User: I have a minibinder for 3-dehydroquinate dehydratase from Leptothrix cholodnii. How does it sit?

Target: MNILVLNGINLNMFGKRDPKQYGTITLAQIDEQLDALGAELGATVQHFQSNHEGEMAERIHQAHVDNVDAVLINAGAWTHYSYGIRDALAILKCPIVEVHMSNIHAREPFRHHSVIAEIARGQIAGFGVDSYLMGLRAAVNLVNAAKAG

Starting binder: GKLSEKQVEEIVFESFLDILKMRKVILKVVSDLQSGKDKAAEKIMMDHVEKKMKKKGVSVEANKKMAKKLAKKYLKAFKDELLFGDGAQ

Backbone model:
């Protein structure tokens, strides 16, 4: 099965800021852990990150054309306002799992609302890298459940 | 009458959540903040805050100064994320 992992605006900067405030994990390290878990679960994991909404929307359109089995998304700041990304995701017929490293509800008020949440199958937030790993397991389980029915 | 800071913050917080759910309004706020029109974004925020105060029977005049301070604080945090992104996702 093919799982697509999408990382939105500014997430390429994971591990490239002050480590006392933002930690040290990089996006490449997250991707490596997702690849290892995907191999264990029998899933091929593809990764895409962009700081440009149009590029992200087009990648989502390509995922629809390619019939990817599930999508895992951390949209970064786009989570809170980008109806363009939300509308692109809504085209997909596969499960969408929304993930966040932090507990977005324990932070600034603007982070409490997700435009993606209403079209996502579920949301996992607040567990750091484990949000991605649990999200991948959830995505694989949803795909397997759909194949069994 | 004059509300506590906590009570004013709840109204400002609810108003910001309402704006985030309004497609045209939030896109205008984002555009204003990204183009340096901070006062235009603040006006949009304060218009919604004052409307919610009126609906709740709260004096706008008595609470406007505190509400504006809190609205600026929330919009600054949002602007910093839009322009600089901190990876806090």
């Amino acid at each position: 099965m093919n799982i697509l992992v999408l990382n939105g605006i500014n997430l390429n900067m994971f591990g490239k800021r002050d480590p006392k405030q933002y930690g040290t994990i990089t996006l490449a390290q997250i991707d490596e852990q997702l690849d290892a878990l995907g191999a264990e679960l029998g899933a091929t994991v593809q990764h895409f990150q962009s700081n440009h909404e149009g590029e992200m929307a087009e990648r989502i359109h390509q995922a629809h054309v390619d019939n990817v089995d599930a999508v895992l998304i951390n949209a970064g700041a786009w989570t809170h306002y980008s109806y363009g990304i939300r509308d692109a995701l809504a085209i997909l017929k596969c499960p969408i799992v929304e993930v966040h490293m932090s507990n977005i509800h324990a932070r600034e008020p603007f982070r409490h609302h997700s435009v993606i949440a209403e079209i996502a199958r579920g949301q996992i937030a607040g567990f750091g890298v484990d949000s991605y790993l649990m999200g991948l397991r959830a995505a694989v389980n949803l795909v397997n459940a759909a194949k069994a029915g | 009458g004059k509300l506590s800071e906590k009570q004013v913050e709840e109204i400002v917080f609810e108003s910001f959540l309402d704006i985030l759910k309004m497609r045209k309004v939030i896109l205008k706020v984002v555009s204003d903040l990204q183009s340096g029109k901070d006062k235009a974004a603040e006006k949009i925020m304060m218009d919604h805050v004052e409307k919610k105060m009126k609906k709740k029977g709260v004096s706008v005049e008595a609470n406007k100064k505190m509400a504006k301070k809190l609205a600026k604080k929330y919009l600054k945090a949002f602007k910093d994320e839009l322009l600089f992104g901190d990876g806090a996702q």

Model: The complexes are computer models, so every structure and binding outcome here is predicted, not measured. Binder helices 1 and 4 gather around target P109 and F110, while helix 2 lies against target Y81 and Y83. Binder R23 forms a salt bridge with target D87, and binder E81 with target R111. The binder's tail runs past target R17, Y22 and H100.

User: I can only afford mutations that improve binding. Does L20→Q qualify?

Model: It does; predicted binding goes up, making this the current lead. In helix 1, leucine rests against target F110 and H113. Glutamine keeps the H113 contact and hydrogen-bonds to the backbone of target H80 and F110, while its own backbone bonds to target Y83. Its amide probably satisfies polar groups that leucine cannot.

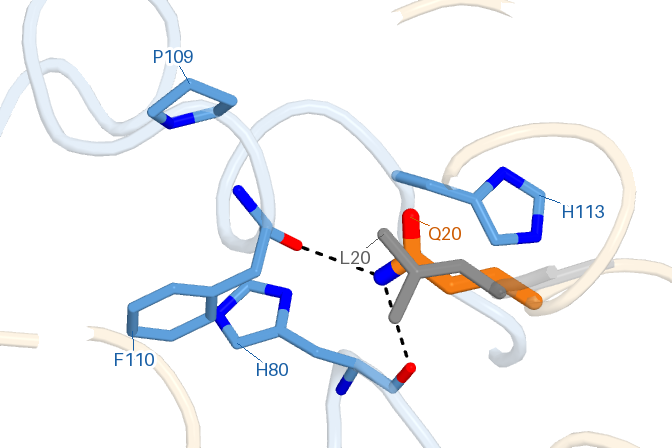
L20→Q near target H80, F110 and H113, with the old side chain gray, the new one orange and target residues blue. Only one of the repeated predictions is pictured each time, with dashes for its possible hydrogen bonds; only those that persist from model to model count as bonds in the text.

User: Does I26→M + Y74→W + Q89→L make it a weaker binder?

Model: Yes, it is predicted to be weaker, so the current lead stays. At the tail's tip, leucine gives up glutamine's hydrogen bonds to target G76, H80 and R111, settling by target Y22 and S102. Binder M26 loses target Y83, and binder W74 still meets target P109. The lost bonds may matter, but this step doesn't isolate them.

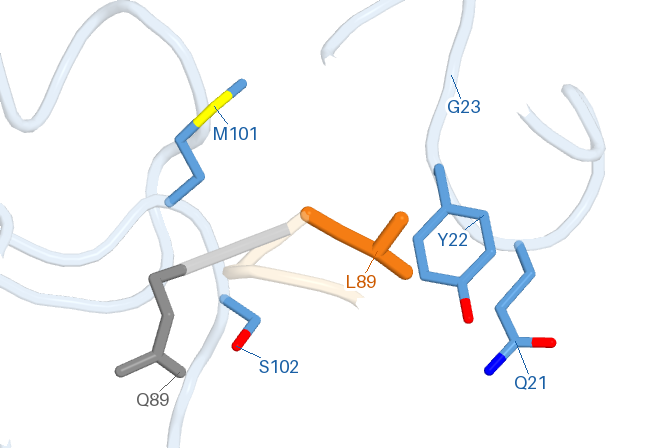
Q89→L near target Y22, M101 and S102.

User: Does Q20→F + R23→Q + E81→Y improve binding?

Model: No, predicted binding is far worse, and the model cannot place the binder reliably. The mutations remove the amide at binder position 20 and the charges pairing with target D87 and R111. Any of those losses could contribute.

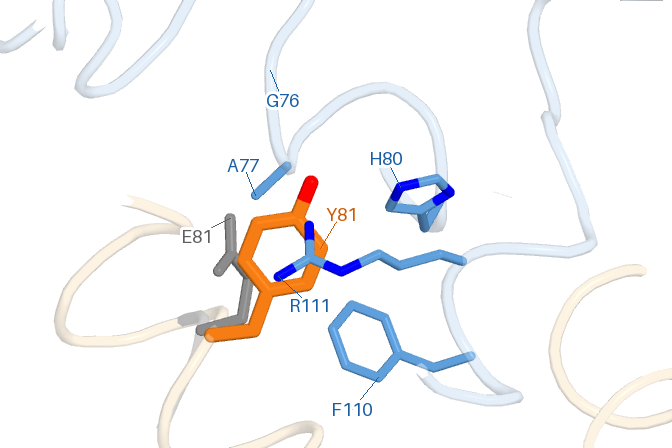
E81→Y laid onto the earlier pose, near target A77, F110 and R111.

User: Is binding preserved, improved or reduced after F13→N + L17→I + Q20→L?

Model: Reduced, in the prediction. All three lie in helix 1. Binder N13 loses target H112, binder I17 slips off target H113, and restoring leucine at 20 removes the hydrogen bonds there. The pose shifts, and binder R23 parts from target Y83 and D87.

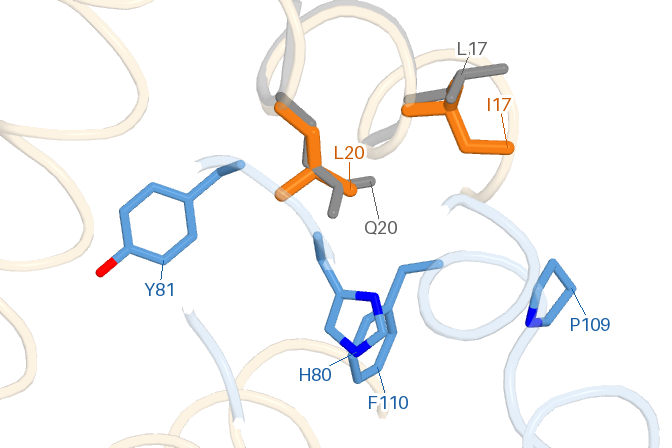
Q20→L and L17→I near target H80, P109 and F110.

User: Is the interaction likely to be reinforced by F13→M + R23→Y + F78→Y?

Model: No, it is predicted to be badly undermined, with no dependable placement. Binder position 13 loses its ring beside target P109 and H112, position 23 loses its charge, and position 78 gains a hydroxyl by target Y81 and F110. Their effects can't be separated here.

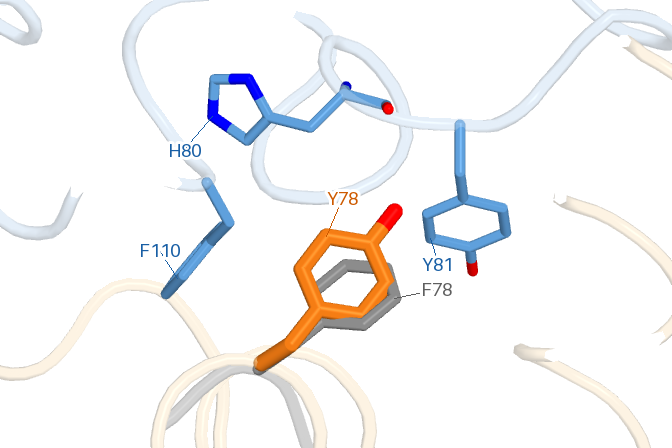
F78→Y laid onto the earlier pose, near target H80, Y81 and F110.

User: Would F16→V + E81→D + D86→E earn a place in my budget?

Model: It wouldn't; predicted binding goes down and the pose moves. The shorter binder D81 still pairs with target R111 but no longer touches target A77 or F110. Binder E86 trades salt bridges with target R107 and R111 for a hydrogen bond to target H100, while binder V16 retains target F110. Keeping a charge may not suffice when its reach changes.

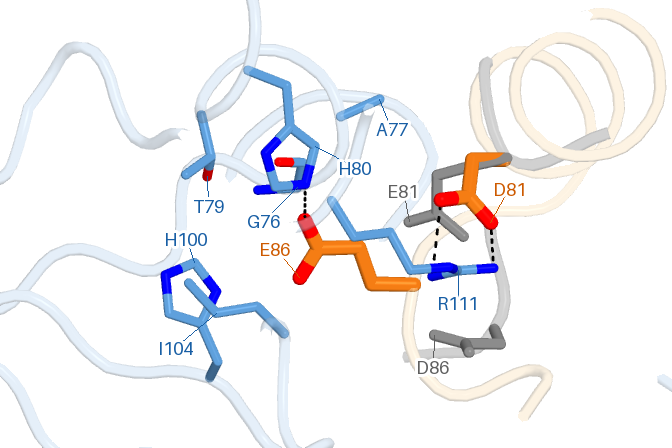
D86→E and E81→D near target A77, H100 and R111.

User: Could you tell me whether Q20→H + M22→Y + R23→P weakens binding?

Model: Yes, the predicted weakening is large. Histidine keeps the hydrogen bond to target H80 but not the one to target F110. Proline loses the salt bridge with target D87 and may disturb helix 2. Binder position 22 only grazes target Y83 either way.

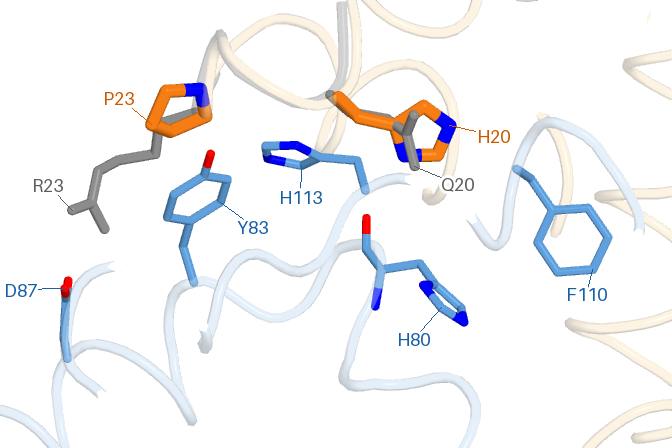
Q20→H and R23→P near target H80, Y83, D87 and F110.

User: Does F13→Y + F84→L + G85→W improve binding?

Model: Yes, by prediction, and this becomes the current lead. Tyrosine keeps the ring against target P109 and H112 and adds a hydrogen bond to H112. In the tail, binder L84 reaches target N51. Glycine offered only a backbone bond to target R17, whereas binder W85 lies against target N10, M13 and R17, its backbone bonding to N10. The pose shifts and binder D86 loses target R111, but the combined gains apparently outweigh that.

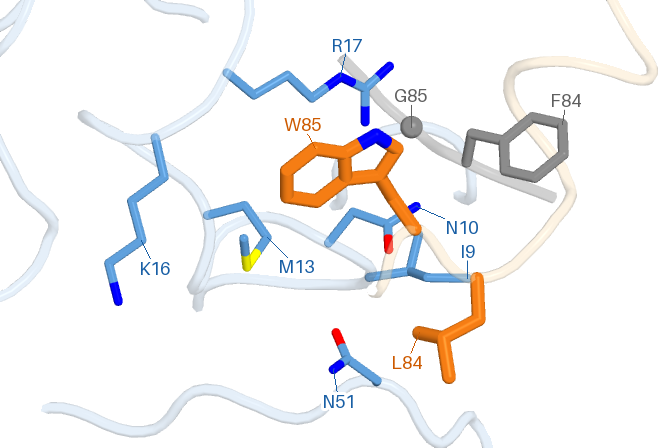
G85→W and F84→L near target N10, M13, R17 and N51.

User: Is binding preserved, improved or reduced with Y74→W alone?

Model: Predicted binding is reduced. Both rings touch target P109 from helix 4, so tryptophan finds no new partner, and binder A77 loses target F110. The extra bulk may nudge the helix away.

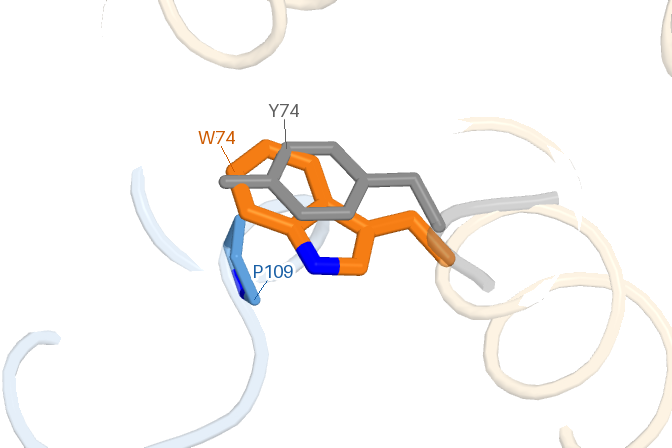
Y74→W beside target P109.

User: Is L17→I likely to reinforce the interaction?

Model: No, the models leave it about as is, and the current lead is unchanged. Leucine leans on target H113, while isoleucine only brushes target P109, H112 and H113. That leucine contact seems to contribute little.

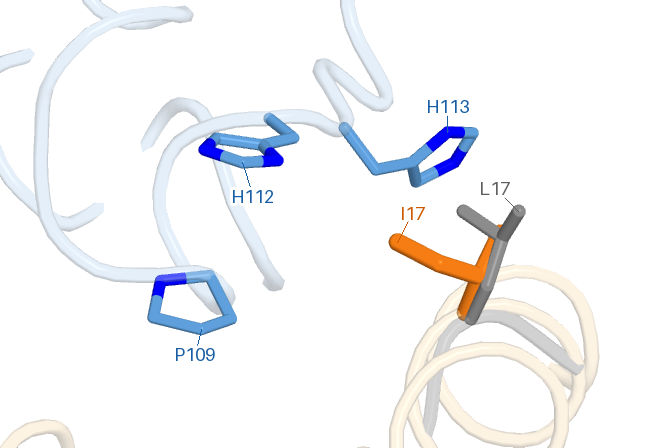
L17→I near target P109, H112 and H113.

User: Does L17→I + I26→M + L27→N qualify as an improvement?

Model: It qualifies; predicted binding rises, and this is now the current lead. Binder I17 again makes only glancing contact. In helix 2, M26 keeps target Y81 but loses target Y83, and binder N27 skims both. Farther off, binder A88 gains a backbone bond to target N12 and contact with target M13. L17→I was neutral alone, which points to the other mutations or the combination, though their own contacts don't explain the gain.

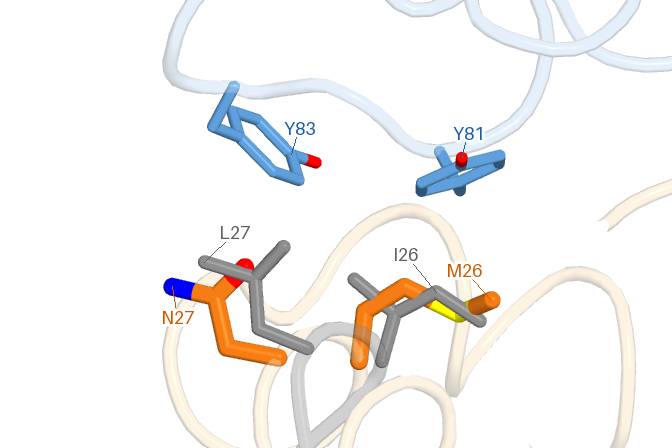
I26→M and L27→N near target Y81 and Y83.

User: Is the binder weaker with M26→W + A77→F + A88→Y?

Model: Yes, far weaker by prediction, with no trustworthy docking arrangement. Bigger rings replace binder M26 against target Y81, binder A77 against target F110, and binder A88 against target M13. Crowding is plausible, though its source is unclear.

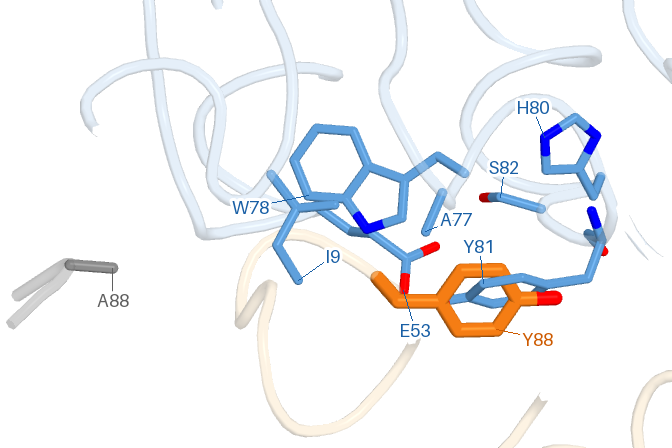
A88→Y laid onto the earlier pose, near target I9, W78 and Y81.

User: Does W85→F improve binding?

Model: No, it's predicted to be roughly neutral, so tryptophan stays. Phenylalanine still touches target N10 but loses the backbone bond to it, along with target M13 and R17. Those extra contacts appear dispensable.

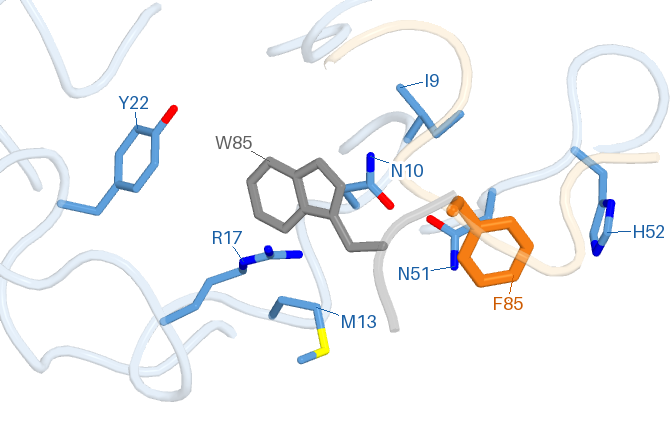
W85→F near target N10, M13 and R17.

User: Where does Q20→E + K21→R + L82→V leave binding: preserved, improved or reduced?

Model: Sharply reduced, the models say. Binder R21 and V82 keep their respective partners, target H113 and Y81. Binder E20 loses the hydrogen bonds to the backbone of target H80 and F110, and binder A77 leaves target F110. Charged glutamate cannot donate to backbone carbonyls as glutamine can, a plausible but unisolated cause.

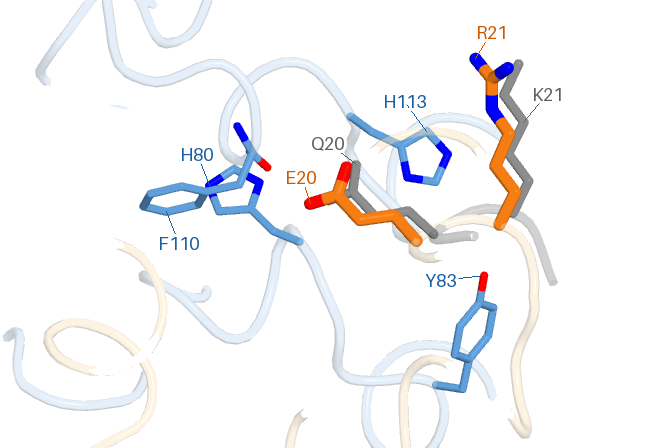
Q20→E and K21→R near target H80, F110 and H113.

User: Is the interaction likely to be reinforced by E81→F?

Model: No, it is predicted to be severely undermined. The ring touches target A77, H80, F110 and R111 but cannot form glutamate's salt bridge with R111. The pose shifts, and the tail loses its backbone bonds to target N10 and its contact with target N51. Added hydrophobic contact seems a poor substitute for the charge pair.

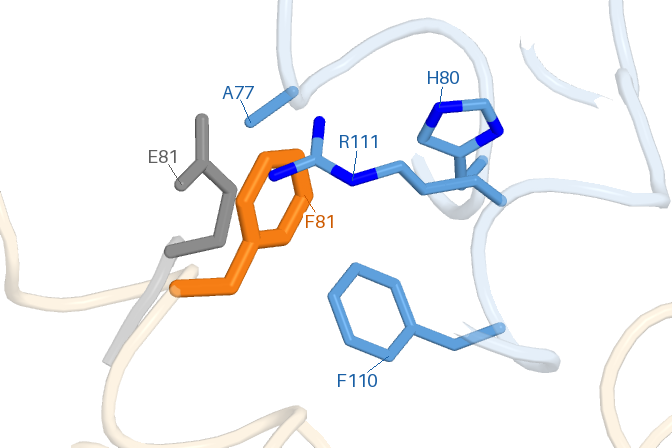
E81→F near target A77, H80, F110 and R111.

User: Is Y13→D worth my budget?

Model: It isn't; predicted binding falls steeply, and the binder's placement becomes uncertain. Tyrosine covers target P109 and H112 and hydrogen-bonds to H112. Short, charged aspartate probably cannot replace that ring surface.

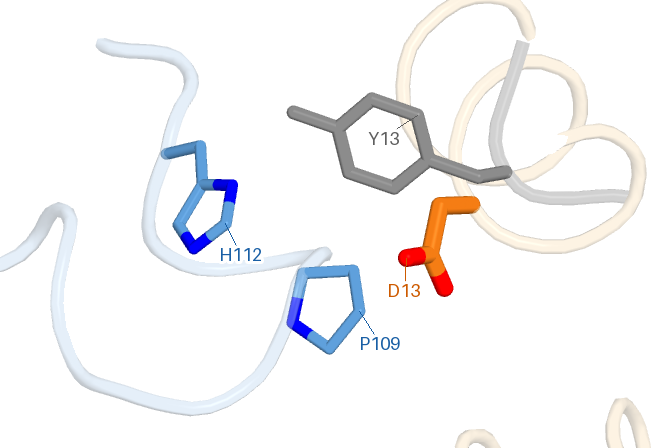
Y13→D near target P109 and H112.

User: Does E81→K make this a weaker binder?

Model: Yes, weaker in the models. Reversing the charge ends the salt bridge with target R111. Lysine turns toward target E108, keeping a backbone bond to R111, and the shifted tail again loses contacts with target N10 and N51. As with phenylalanine, this suggests glutamate helps hold the pose.

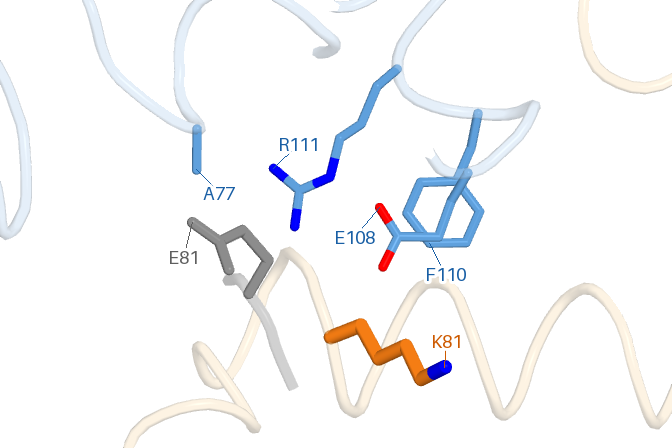
E81→K near target E108, F110 and R111.

User: Does F78→Y by itself improve binding?

Model: No, it makes predicted binding far worse. The ring still meets target Y81 and F110, but the pose moves: binder A77 loses target F110, binder L83 its bond to target N10, and binder L84 target N51. The added hydroxyl is probably hard to accommodate in this hydrophobic spot.

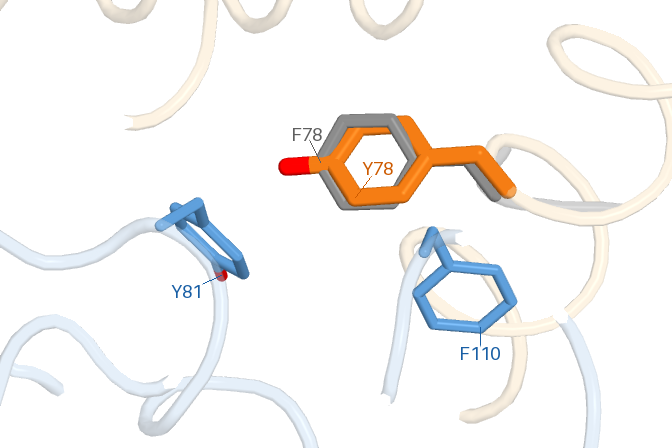
F78→Y near target Y81 and F110.

User: Which design comes out best, and what does this target want?

Model: The best carries F13→Y + L17→I + L20→Q + I26→M + L27→N + F84→L + G85→W. It is predicted to bind far better than the start, with a confidently modelled interface.

Best design: GKLSEKQVEEIVYESFIDIQKMRKVMNKVVSDLQSGKDKAAEKIMMDHVEKKMKKKGVSVEANKKMAKKLAKKYLKAFKDELLLWDGAQ

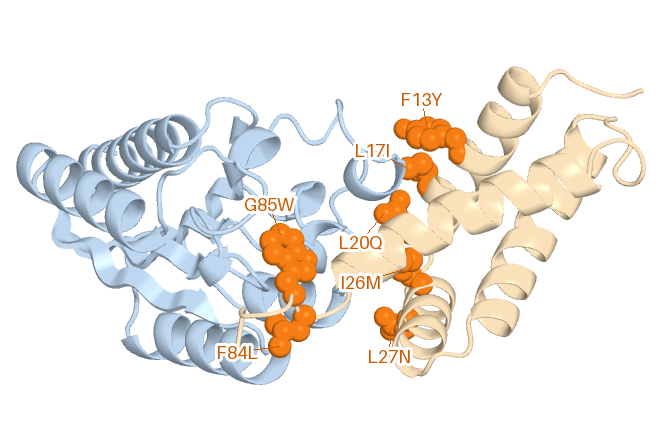
The whole final complex, with the target pale blue, the binder pale orange and side chains that differ from the start as orange spheres.

The predictions favor hydrophobic cover over target Y81, P109 and F110, held by well-placed polar groups. On the binder, that means tyrosine at 13 against target P109 and H112, glutamine at 20 bonding to the target backbone, phenylalanine at 78, and glutamate at 81 paired with target R111. Arginine at 23, facing target D87, also looks worth keeping, though it is never changed alone. In the tail, leucine at 84 and either tryptophan or phenylalanine at 85 suit the patch around target N10 and N51, while position 17 accepts leucine or isoleucine.

The predictions argue against aspartate at binder position 13, tryptophan at 74, a hydroxyl on the ring at 78, removing or reversing the charge at 81, and adding large rings at 26, 77 and 88 together.